# Designing a minibinder against a Megasphaera DUF4375 protein

The target is a DUF4375 domain-containing protein from Megasphaera.

Target sequence: MESTVFTNLKGSEGALTFNFFCESLITSLHTLTHIMEDEGLTVPDNLSDVADALSEMGGHLMDDYARGELDVDRFKNEILDFYDLNFAVNDALSSTIMSHDDLQYYYYIYMQGLYIFFPNMMEAFRADIDDDNIVPVLNQLIAEFEQLSSSGS

Starting binder: LHKFYYKLKQRLSKFKDNISKEEVLKDFKDIFDKVVDRNKDKYGISQEVIDKQWKNIKDKFIKDFNSL

Modelled complex:
Amino acid sequence: MESTVFTNLKGSEGALTFNFFCESLITSLHTLTHIMEDEGLTVPDNLSDVADALSEMGGHLMDDYARGELDVDRFKNEILDFYDLNFAVNDALSSTIMSHDDLQYYYYIYMQGLYIFFPNMMEAFRADIDDDNIVPVLNQLIAEFEQLSSSGS
Amino acid sequence: LHKFYYKLKQRLSKFKDNISKEEVLKDFKDIFDKVVDRNKDKYGISQEVIDKQWKNIKDKFIKDFNSL
Repeated sequence: MESTVFTNLKGSEGALTFNFFCESLITSLHTLTHIMEDEGLTVPDNLSDVADALSEMGGHLMDDYARGELDVDRFKNEILDFYDLNFAVNDALSSTIMSHDDLQYYYYIYMQGLYIFFPNMMEAFRADIDDDNIVPVLNQLIAEFEQLSSSGS
Repeated sequence: LHKFYYKLKQRLSKFKDNISKEEVLKDFKDIFDKVVDRNKDKYGISQEVIDKQWKNIKDKFIKDFNSL
């Protein structure tokens, strides 16, 4: 697991929550992969892309904060691309997860990372970031993820 | 993704004895403690921030789990 640092933050809430977010996703996906391999199930190739995307996105965000200038378009696009990647991962896993009870627990942990802890991480970034340009982007992303996490009750 | 997550939550609520809230919280706490151990001194993370973030994580999880 790789750790990413935010050097321009006023606090440390974002650093802690980003690392927790990354660890929870990587741990749950690693456990899913391990069980699937032990049972002879096909592991989708795009599962490994999640860790790469987290490392790349975190590195860019850290570099931007060190410069004091956020590339707002890149940040937004990287968040949306990470989102689309996780949709693709879920599409690839869904039938297998629903037909194997022993996978459902670890997939639930992964989904908590995506739907509950991701907005929590964005709120921590907002608390640490005092830049007018990024706040609307973060607010939009939080709203989109909250909309995705809400059930069609 | 919403459809699948919603279906999984509905399935889990019908078999709630199969998912222990306490077990899930333990797994998250273990992950959180590991992250704190790795990063606290490196990034100067105060105990106040640690306590605040664990409370937020725990409260958000419990709220979601109870909403099934």

All structures and binding outcomes here are computed predictions, not measurements.

## Helices 3 and 1 around target Y108

The first candidate, K3S/F61H, looks like an improvement in predicted binding over the start. Binder position 3, in helix 1, has no steady contact either way. In helix 3, F61 rests against target Q112, whereas H61 hydrogen-bonds to it and packs against target Y108 and F117. Histidine offers a flat ring with polar nitrogens, which plausibly suits this mixed patch, though neither change is tested alone. Both enter the baseline, the best design so far, on which each candidate is built.

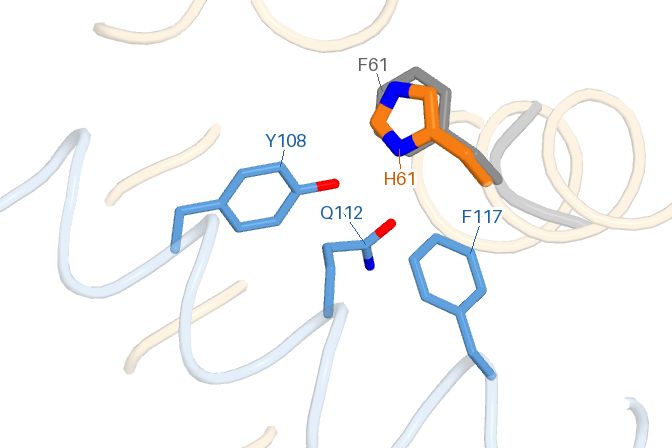
F61H beside target Y108, Q112 and F117, with the old side chain gray, the new one orange and target residues blue. Here and below, any dashes link polar atoms that lie close in one sampled model; only those that persist from model to model count as bonds in the text.

With Y5R/L12M/F15I/F28L in place, the target is predicted to be engaged better than by the baseline. In helix 1, R5 keeps the tyrosine's contact with target Y115, trades L148 for F145 and hydrogen-bonds to S149. Arginine can lay its long stem against rings while its tip donates a hydrogen bond. Flexible M12 reaches beyond target Y108 to M111, Q112 and Y115, and I15 adds target Y108 to M98 and Q104. In helix 2, the smaller L28 retains only target F20.

Binder R11 also gains a hydrogen bond to target N90 and a salt bridge to D91. A better-seated helix 1 may outweigh the lost packing in helix 2. All four changes are carried forward.

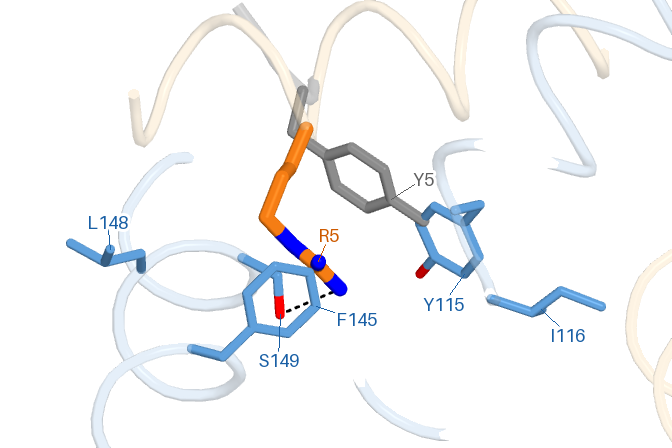
Y5R among target Y115, F145, L148 and S149.

The F4L/I15H substitutions reduce predicted affinity. In helix 1, F4 lies against target N86, F87 and L114, but L4 only grazes N90. The more polar H15 gives up isoleucine's packing on target M98, Q104 and Y108, and binder R11 loses its bonds to target N90 and D91. The helix seems to loosen at two separate anchors, and the baseline stands.

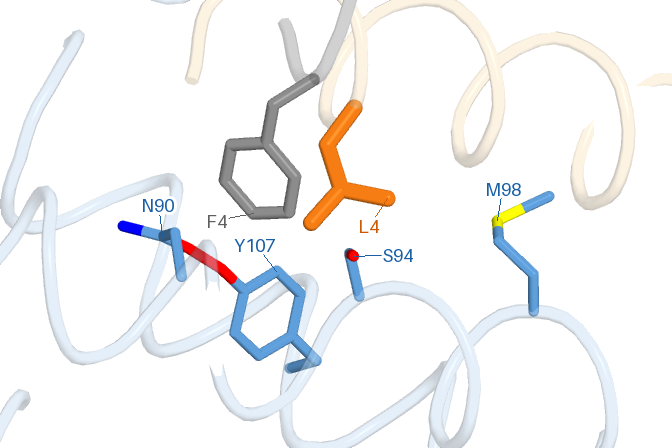
F4L near target N90, S94, M98 and Y107, with the old binder laid onto the new pose.

## Polar contacts and the face of helix 2

The R11G/I19L/R38F/Y43F mutant looks like a long step backward in the prediction. Removing the arginines costs the salt bridges from helix 1 to target D91 and from helix 2 to target E23, and neither G11 nor F38 finds a steady partner. Glycine also tends to destabilize helices. Loop residue L19 still meets target Y105 and Y108, and F43 in helix 2 still meets target A15 and M62, so the arginine changes are the likelier cause. Nothing is kept.

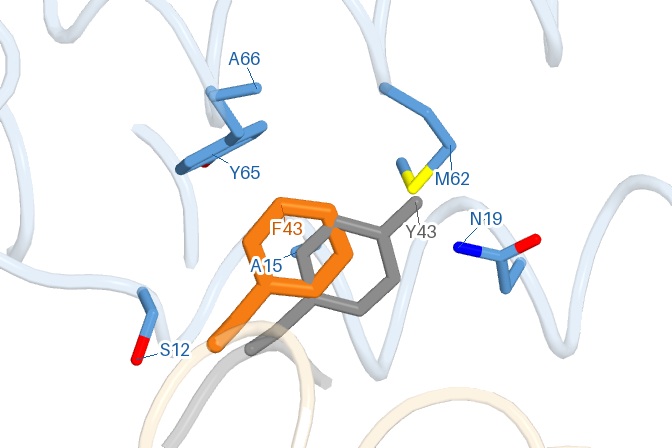
Y43F near target A15, N19, M62 and Y65.

With L1Y/K7R/V35F/K52N, modelled engagement is far worse than the baseline's. Binder positions 1 and 7 have little or no contact before or after. In helix 2, F35 meets the same target N19, F20 and E23 as valine, with much more bulk. In helix 3, N52 replaces a salt bridge to target E13 with a hydrogen bond. The binder shifts on the target, perhaps through crowding or the lost charge pair, and the changes are dropped.

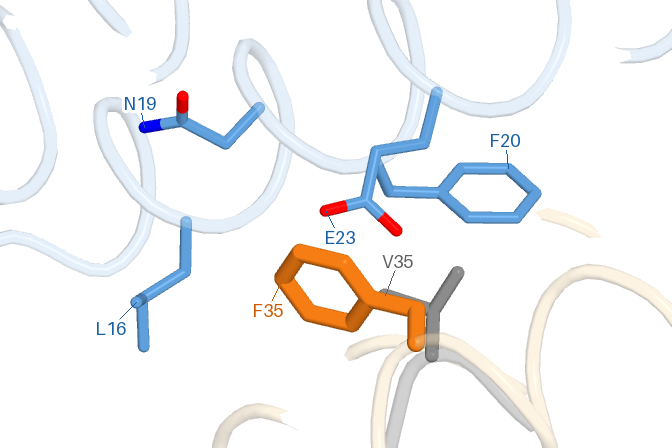
V35F beside target L16, N19, F20 and E23.

The F4Y/K7R/Y43L/L68Q changes lower expected affinity and are also dropped. Y4 keeps target F87 and hydrogen-bonds to N90 but leaves N86 and L114, suggesting that its hydroxyl favors a different placement. L43 gains a backbone hydrogen bond to target S12 but no longer reaches M62. At the binder's tail, Q68 loses target Y108, while R7 has no steady contact. The new polar bonds apparently do not repay the lost packing.

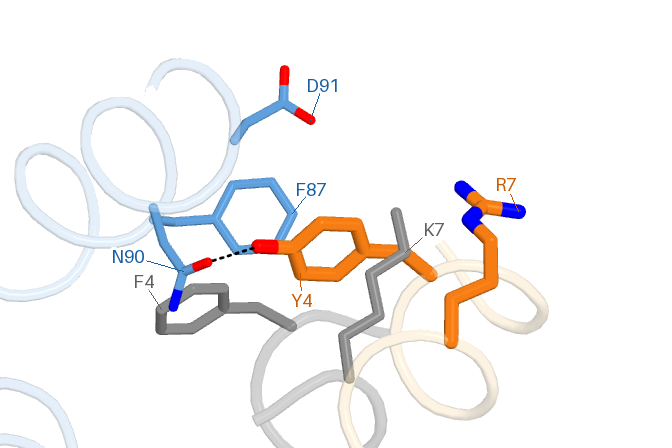
F4Y and K7R near target F87, N90 and D91, with the old binder laid onto the new pose.

Honestly, the S20T/D27N mutant looks like a major setback for predicted binding. Loop residue S20 only brushes target Y105, and T20 has no steady contact. In helix 2, N27 still lies against that tyrosine but lacks aspartate's hydrogen bond to it, and the backbone bond from binder V24 goes too. A carboxylate accepts a tyrosine's hydrogen bond more strongly than an amide does, which may explain the loss, although S20T could also disturb the loop. The baseline stays.

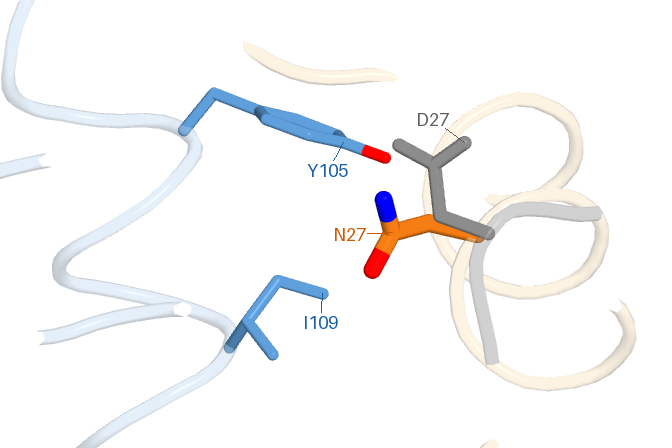
D27N beside target Y105 and I109.

## Binder position 5 and the far end of helix 2

With L1M/R5M/N56S/L68T, the target is predicted to be held less well than by the baseline. M5 packs against target Y115, L148 and S149 but loses F145 and the hydrogen bond to S149. T68 lets go of target Y108, and M1 stays out of contact. In helix 3, S56 gains a hydrogen bond to target N120, seemingly too little to compensate, so the set is discarded.

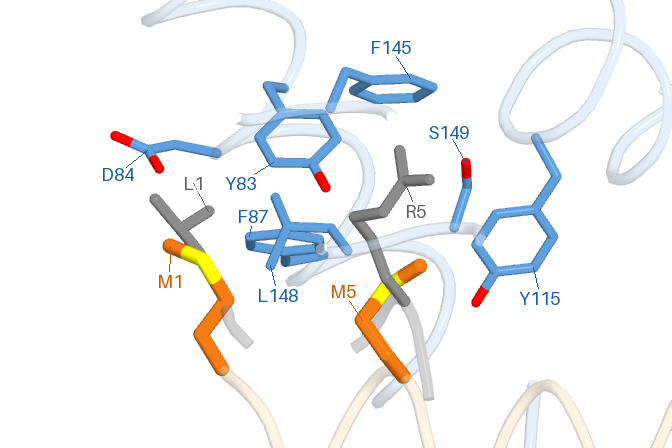
R5M and L1M, shown with target Y83, F87, Y115, F145 and S149.

The R5Y/R38K pair weakens computed affinity and is not kept. Restoring the starting tyrosine at binder position 5 leaves only the contact with target Y115. K38 preserves the positive charge yet loses the salt bridge to target E23, so arginine's reach and broad tip may matter as well as its charge. Either loss could account for the result.

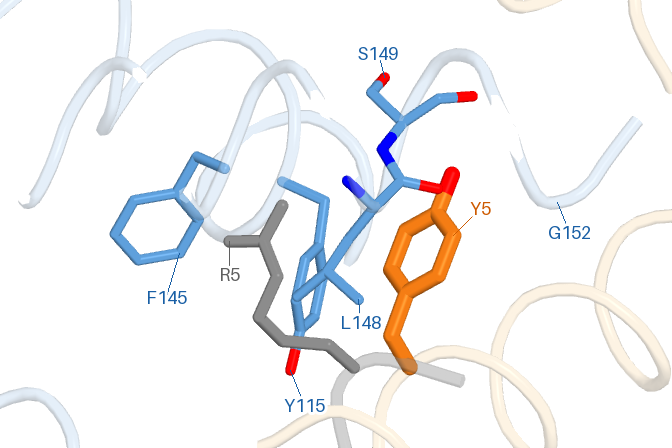
R5Y near target Y115, F145, L148 and S149.

The R5Q/V36A/N39L/I50R mutant looks like a step down in predicted binding. Q5 holds target Y115 and F145 but misses S149. A36 in helix 2 and R50 in helix 3 only skim target L16, as their predecessors do, and L39 in helix 2 stays on target N19. Elsewhere, binder K60 loses its salt bridge to target E123. The cost cannot be assigned to one change, and none is retained.

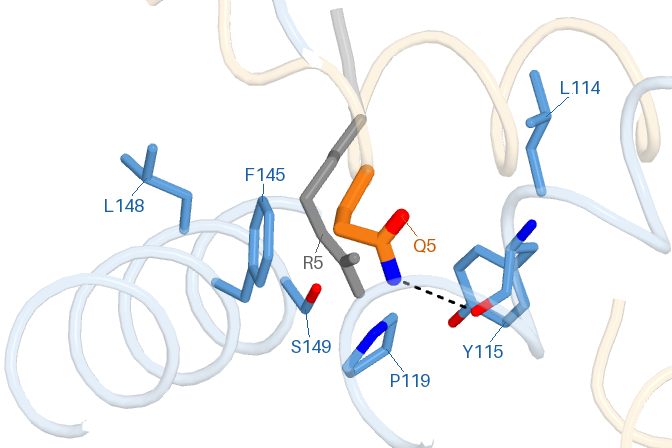
R5Q among target Y115, F145, L148 and S149.

With L1M/Y43V, modelled engagement falls below the baseline, which stays in place. Binder position 1 again makes no steady contact, which points toward position 43. Tyrosine there spans target A15 and M62, while valine, like leucine earlier, misses M62. Phenylalanine keeps both, so a ring probably supplies the reach.

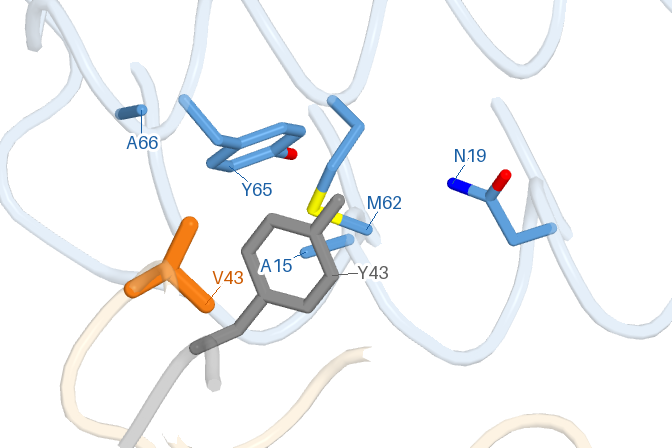
Y43V near target A15, N19, M62 and Y65.

## The patch around target Q104 and Y105

The I15D/E23Q substitutions reduce predicted affinity and are set aside. D15 puts a charge where isoleucine packs against target M98, Q104 and Y108, and it holds none of them. In helix 2, Q23 keeps the backbone hydrogen bond to target Y105 but loses the packing. The pose shifts, with binder F4 moving onto target S94, I97 and M98. A nonpolar residue at position 15 may help hold helix 1 in register.

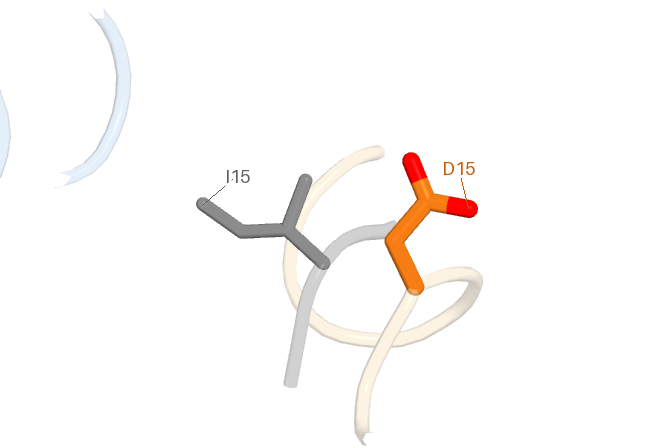
I15D, with the old binder laid onto the new pose and no target residue close enough to draw.

The E23D/N39M mutant looks like a step backward in computed binding. Binder D23 preserves the contacts with target Y105, and M39 adds target A15 and L16 to N19, so the local contacts do not explain the result. The cost may lie in helix 3, where binder K60 and D64 lose their bonds to target E123 and Q112, respectively. Neither change is kept.

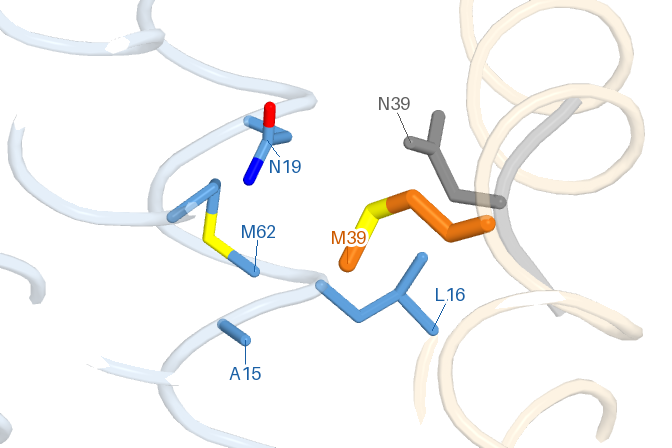
N39M beside target A15, L16, N19 and M62.

With R5L/I15E/V24W/I45S, the target is expected to be engaged far less well than by the baseline. L5 meets target M111 and L148 in place of arginine's partners, and E15, like histidine and aspartate there, finds no steady contact. In helix 2, bulky W24 loses valine's hold on target Y105 and Y108, while loop residue S45 releases target L16. The binder shifts, plausibly because several patches are disrupted at once, and the candidate is discarded.

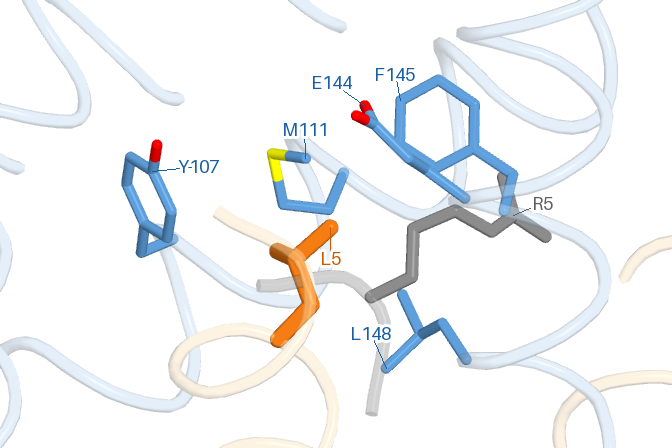
R5L near target Y107, M111, F145 and L148, with the old binder laid onto the new pose.

## Helix 3, the loops and the flanking contacts

The I19L/G44L/K52F/I57T changes sharply reduce predicted affinity and are not carried forward. No reliable pose emerges, so only the old contacts offer clues. In the loops, I19 lies on target Y105 and Y108, and G44 grazes target S12. In helix 3, K52 pairs with target E13 and I57 packs against target F20. Losing a flexible glycine, a charge pair or nonpolar packing could each contribute.

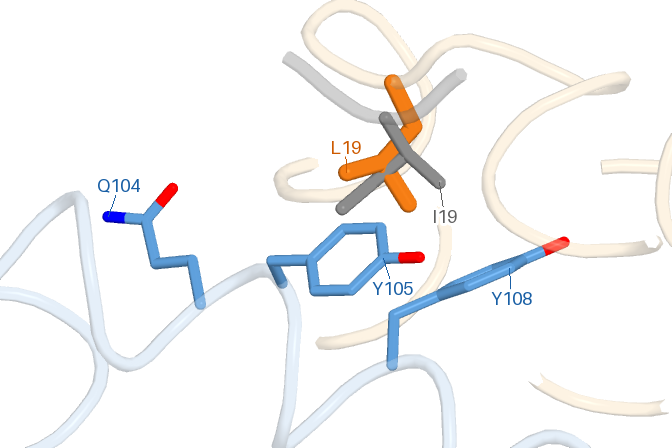
I19L with target Q104, Y105 and Y108.

The E23A/K60A mutant looks like a loss in the prediction, leaving the baseline unchanged. Binder A23 keeps both its packing and its backbone hydrogen bond with target Y105. In helix 3, A60 still touches target I116 but loses N120 and the salt bridge to E123. The missing lysine is the more visible explanation, and the new hydrogen bonds from binder R5 to target Y115 and E146 apparently do not offset it.

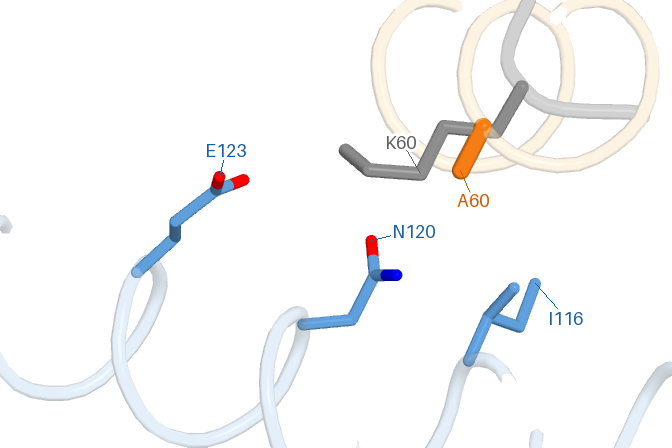
K60A beside target I116, N120 and E123.

With R5F/N18G, predicted engagement is worse than the baseline's. F5 packs broadly across target Y83, Y115, F145, L148 and S149, but it cannot make arginine's hydrogen bond. At the end of helix 1, G18 loses the hydrogen bond to target Q104. Wider nonpolar contact does not seem to replace these polar links, and both changes are dropped.

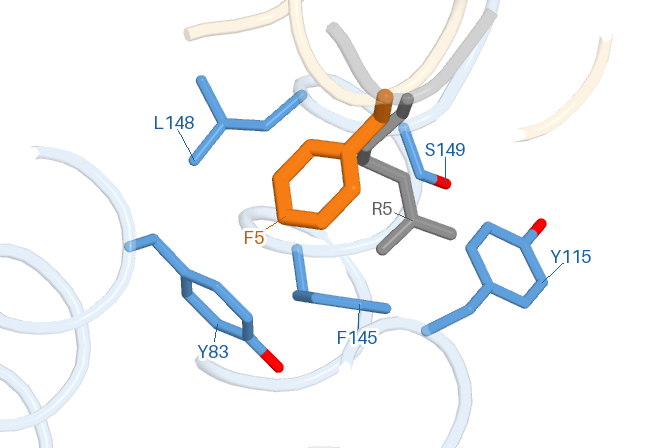
R5F among target Y83, Y115, F145, L148 and S149.

The L1K/F32I/N39Q/I57W substitutions greatly lower expected affinity, and the binder cannot be placed with confidence. In the baseline, L1 has no steady contact, N39 touches target N19, F32 in helix 2 covers target L16 and F20, and I57 also meets F20. Shrinking one neighbor of that ring while enlarging another may spoil their shared fit, though this is only an inference. None is kept.

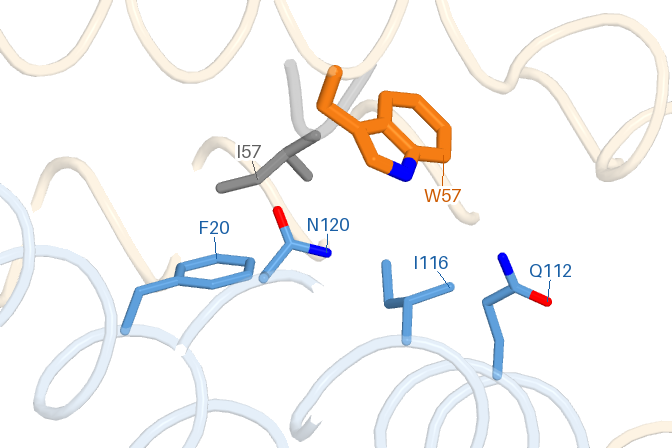
I57W near target F20, Q112, I116 and N120, with the variant laid onto the earlier design's pose.

## The whole interface

The best design overall is the second candidate, which carries K3S/Y5R/L12M/F15I/F28L/F61H relative to the start. It is predicted to bind far better than the starting binder, and its interface is modelled with confidence.

Final binder: LHSFRYKLKQRMSKIKDNISKEEVLKDLKDIFDKVVDRNKDKYGISQEVIDKQWKNIKDKHIKDFNSL

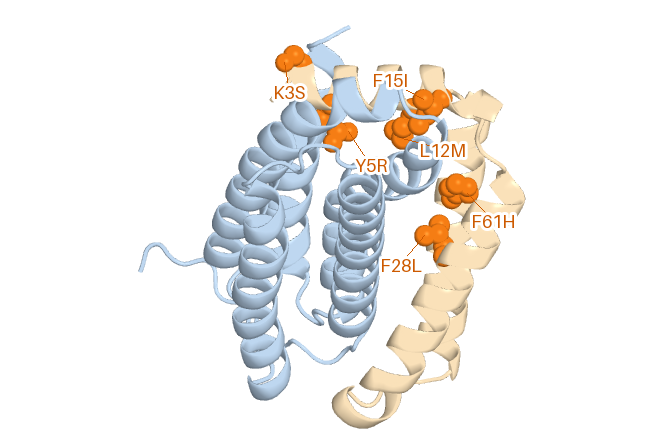
The whole final complex, with the target pale blue, the binder pale orange and side chains that differ from the start as orange spheres.

Because every candidate combines changes, the preferences at single positions are inferences. Along helix 1, the predictions favor nonpolar anchors interspersed with polar links. The anchors are binder F4 against target F87 and L114, flexible M12 between target Y108 and Y115, and I15 against target M98 and Y108. The links run from binder R5 to target S149, R11 to target N90 and D91, and N18 to target Q104.

In helix 2, they favor compact V24 and acidic D27 at target Y105, and an aromatic residue at position 43 that reaches target M62. Target F20 is surrounded by nonpolar binder side chains: L28, I31, F32, V35 and, from helix 3, I57. Long basic residues meet the target's acids, with binder K34 and R38 at target E23, K52 at target E13 and K60 at target E123.

The predictions disfavor candidates that put polar or charged residues at binder position 15, replace F4 or R5, neutralize D27, remove salt bridges, or place large rings at positions 24, 35 or 57. They favor keeping the contacts of all three helices intact over adding packing at any one site.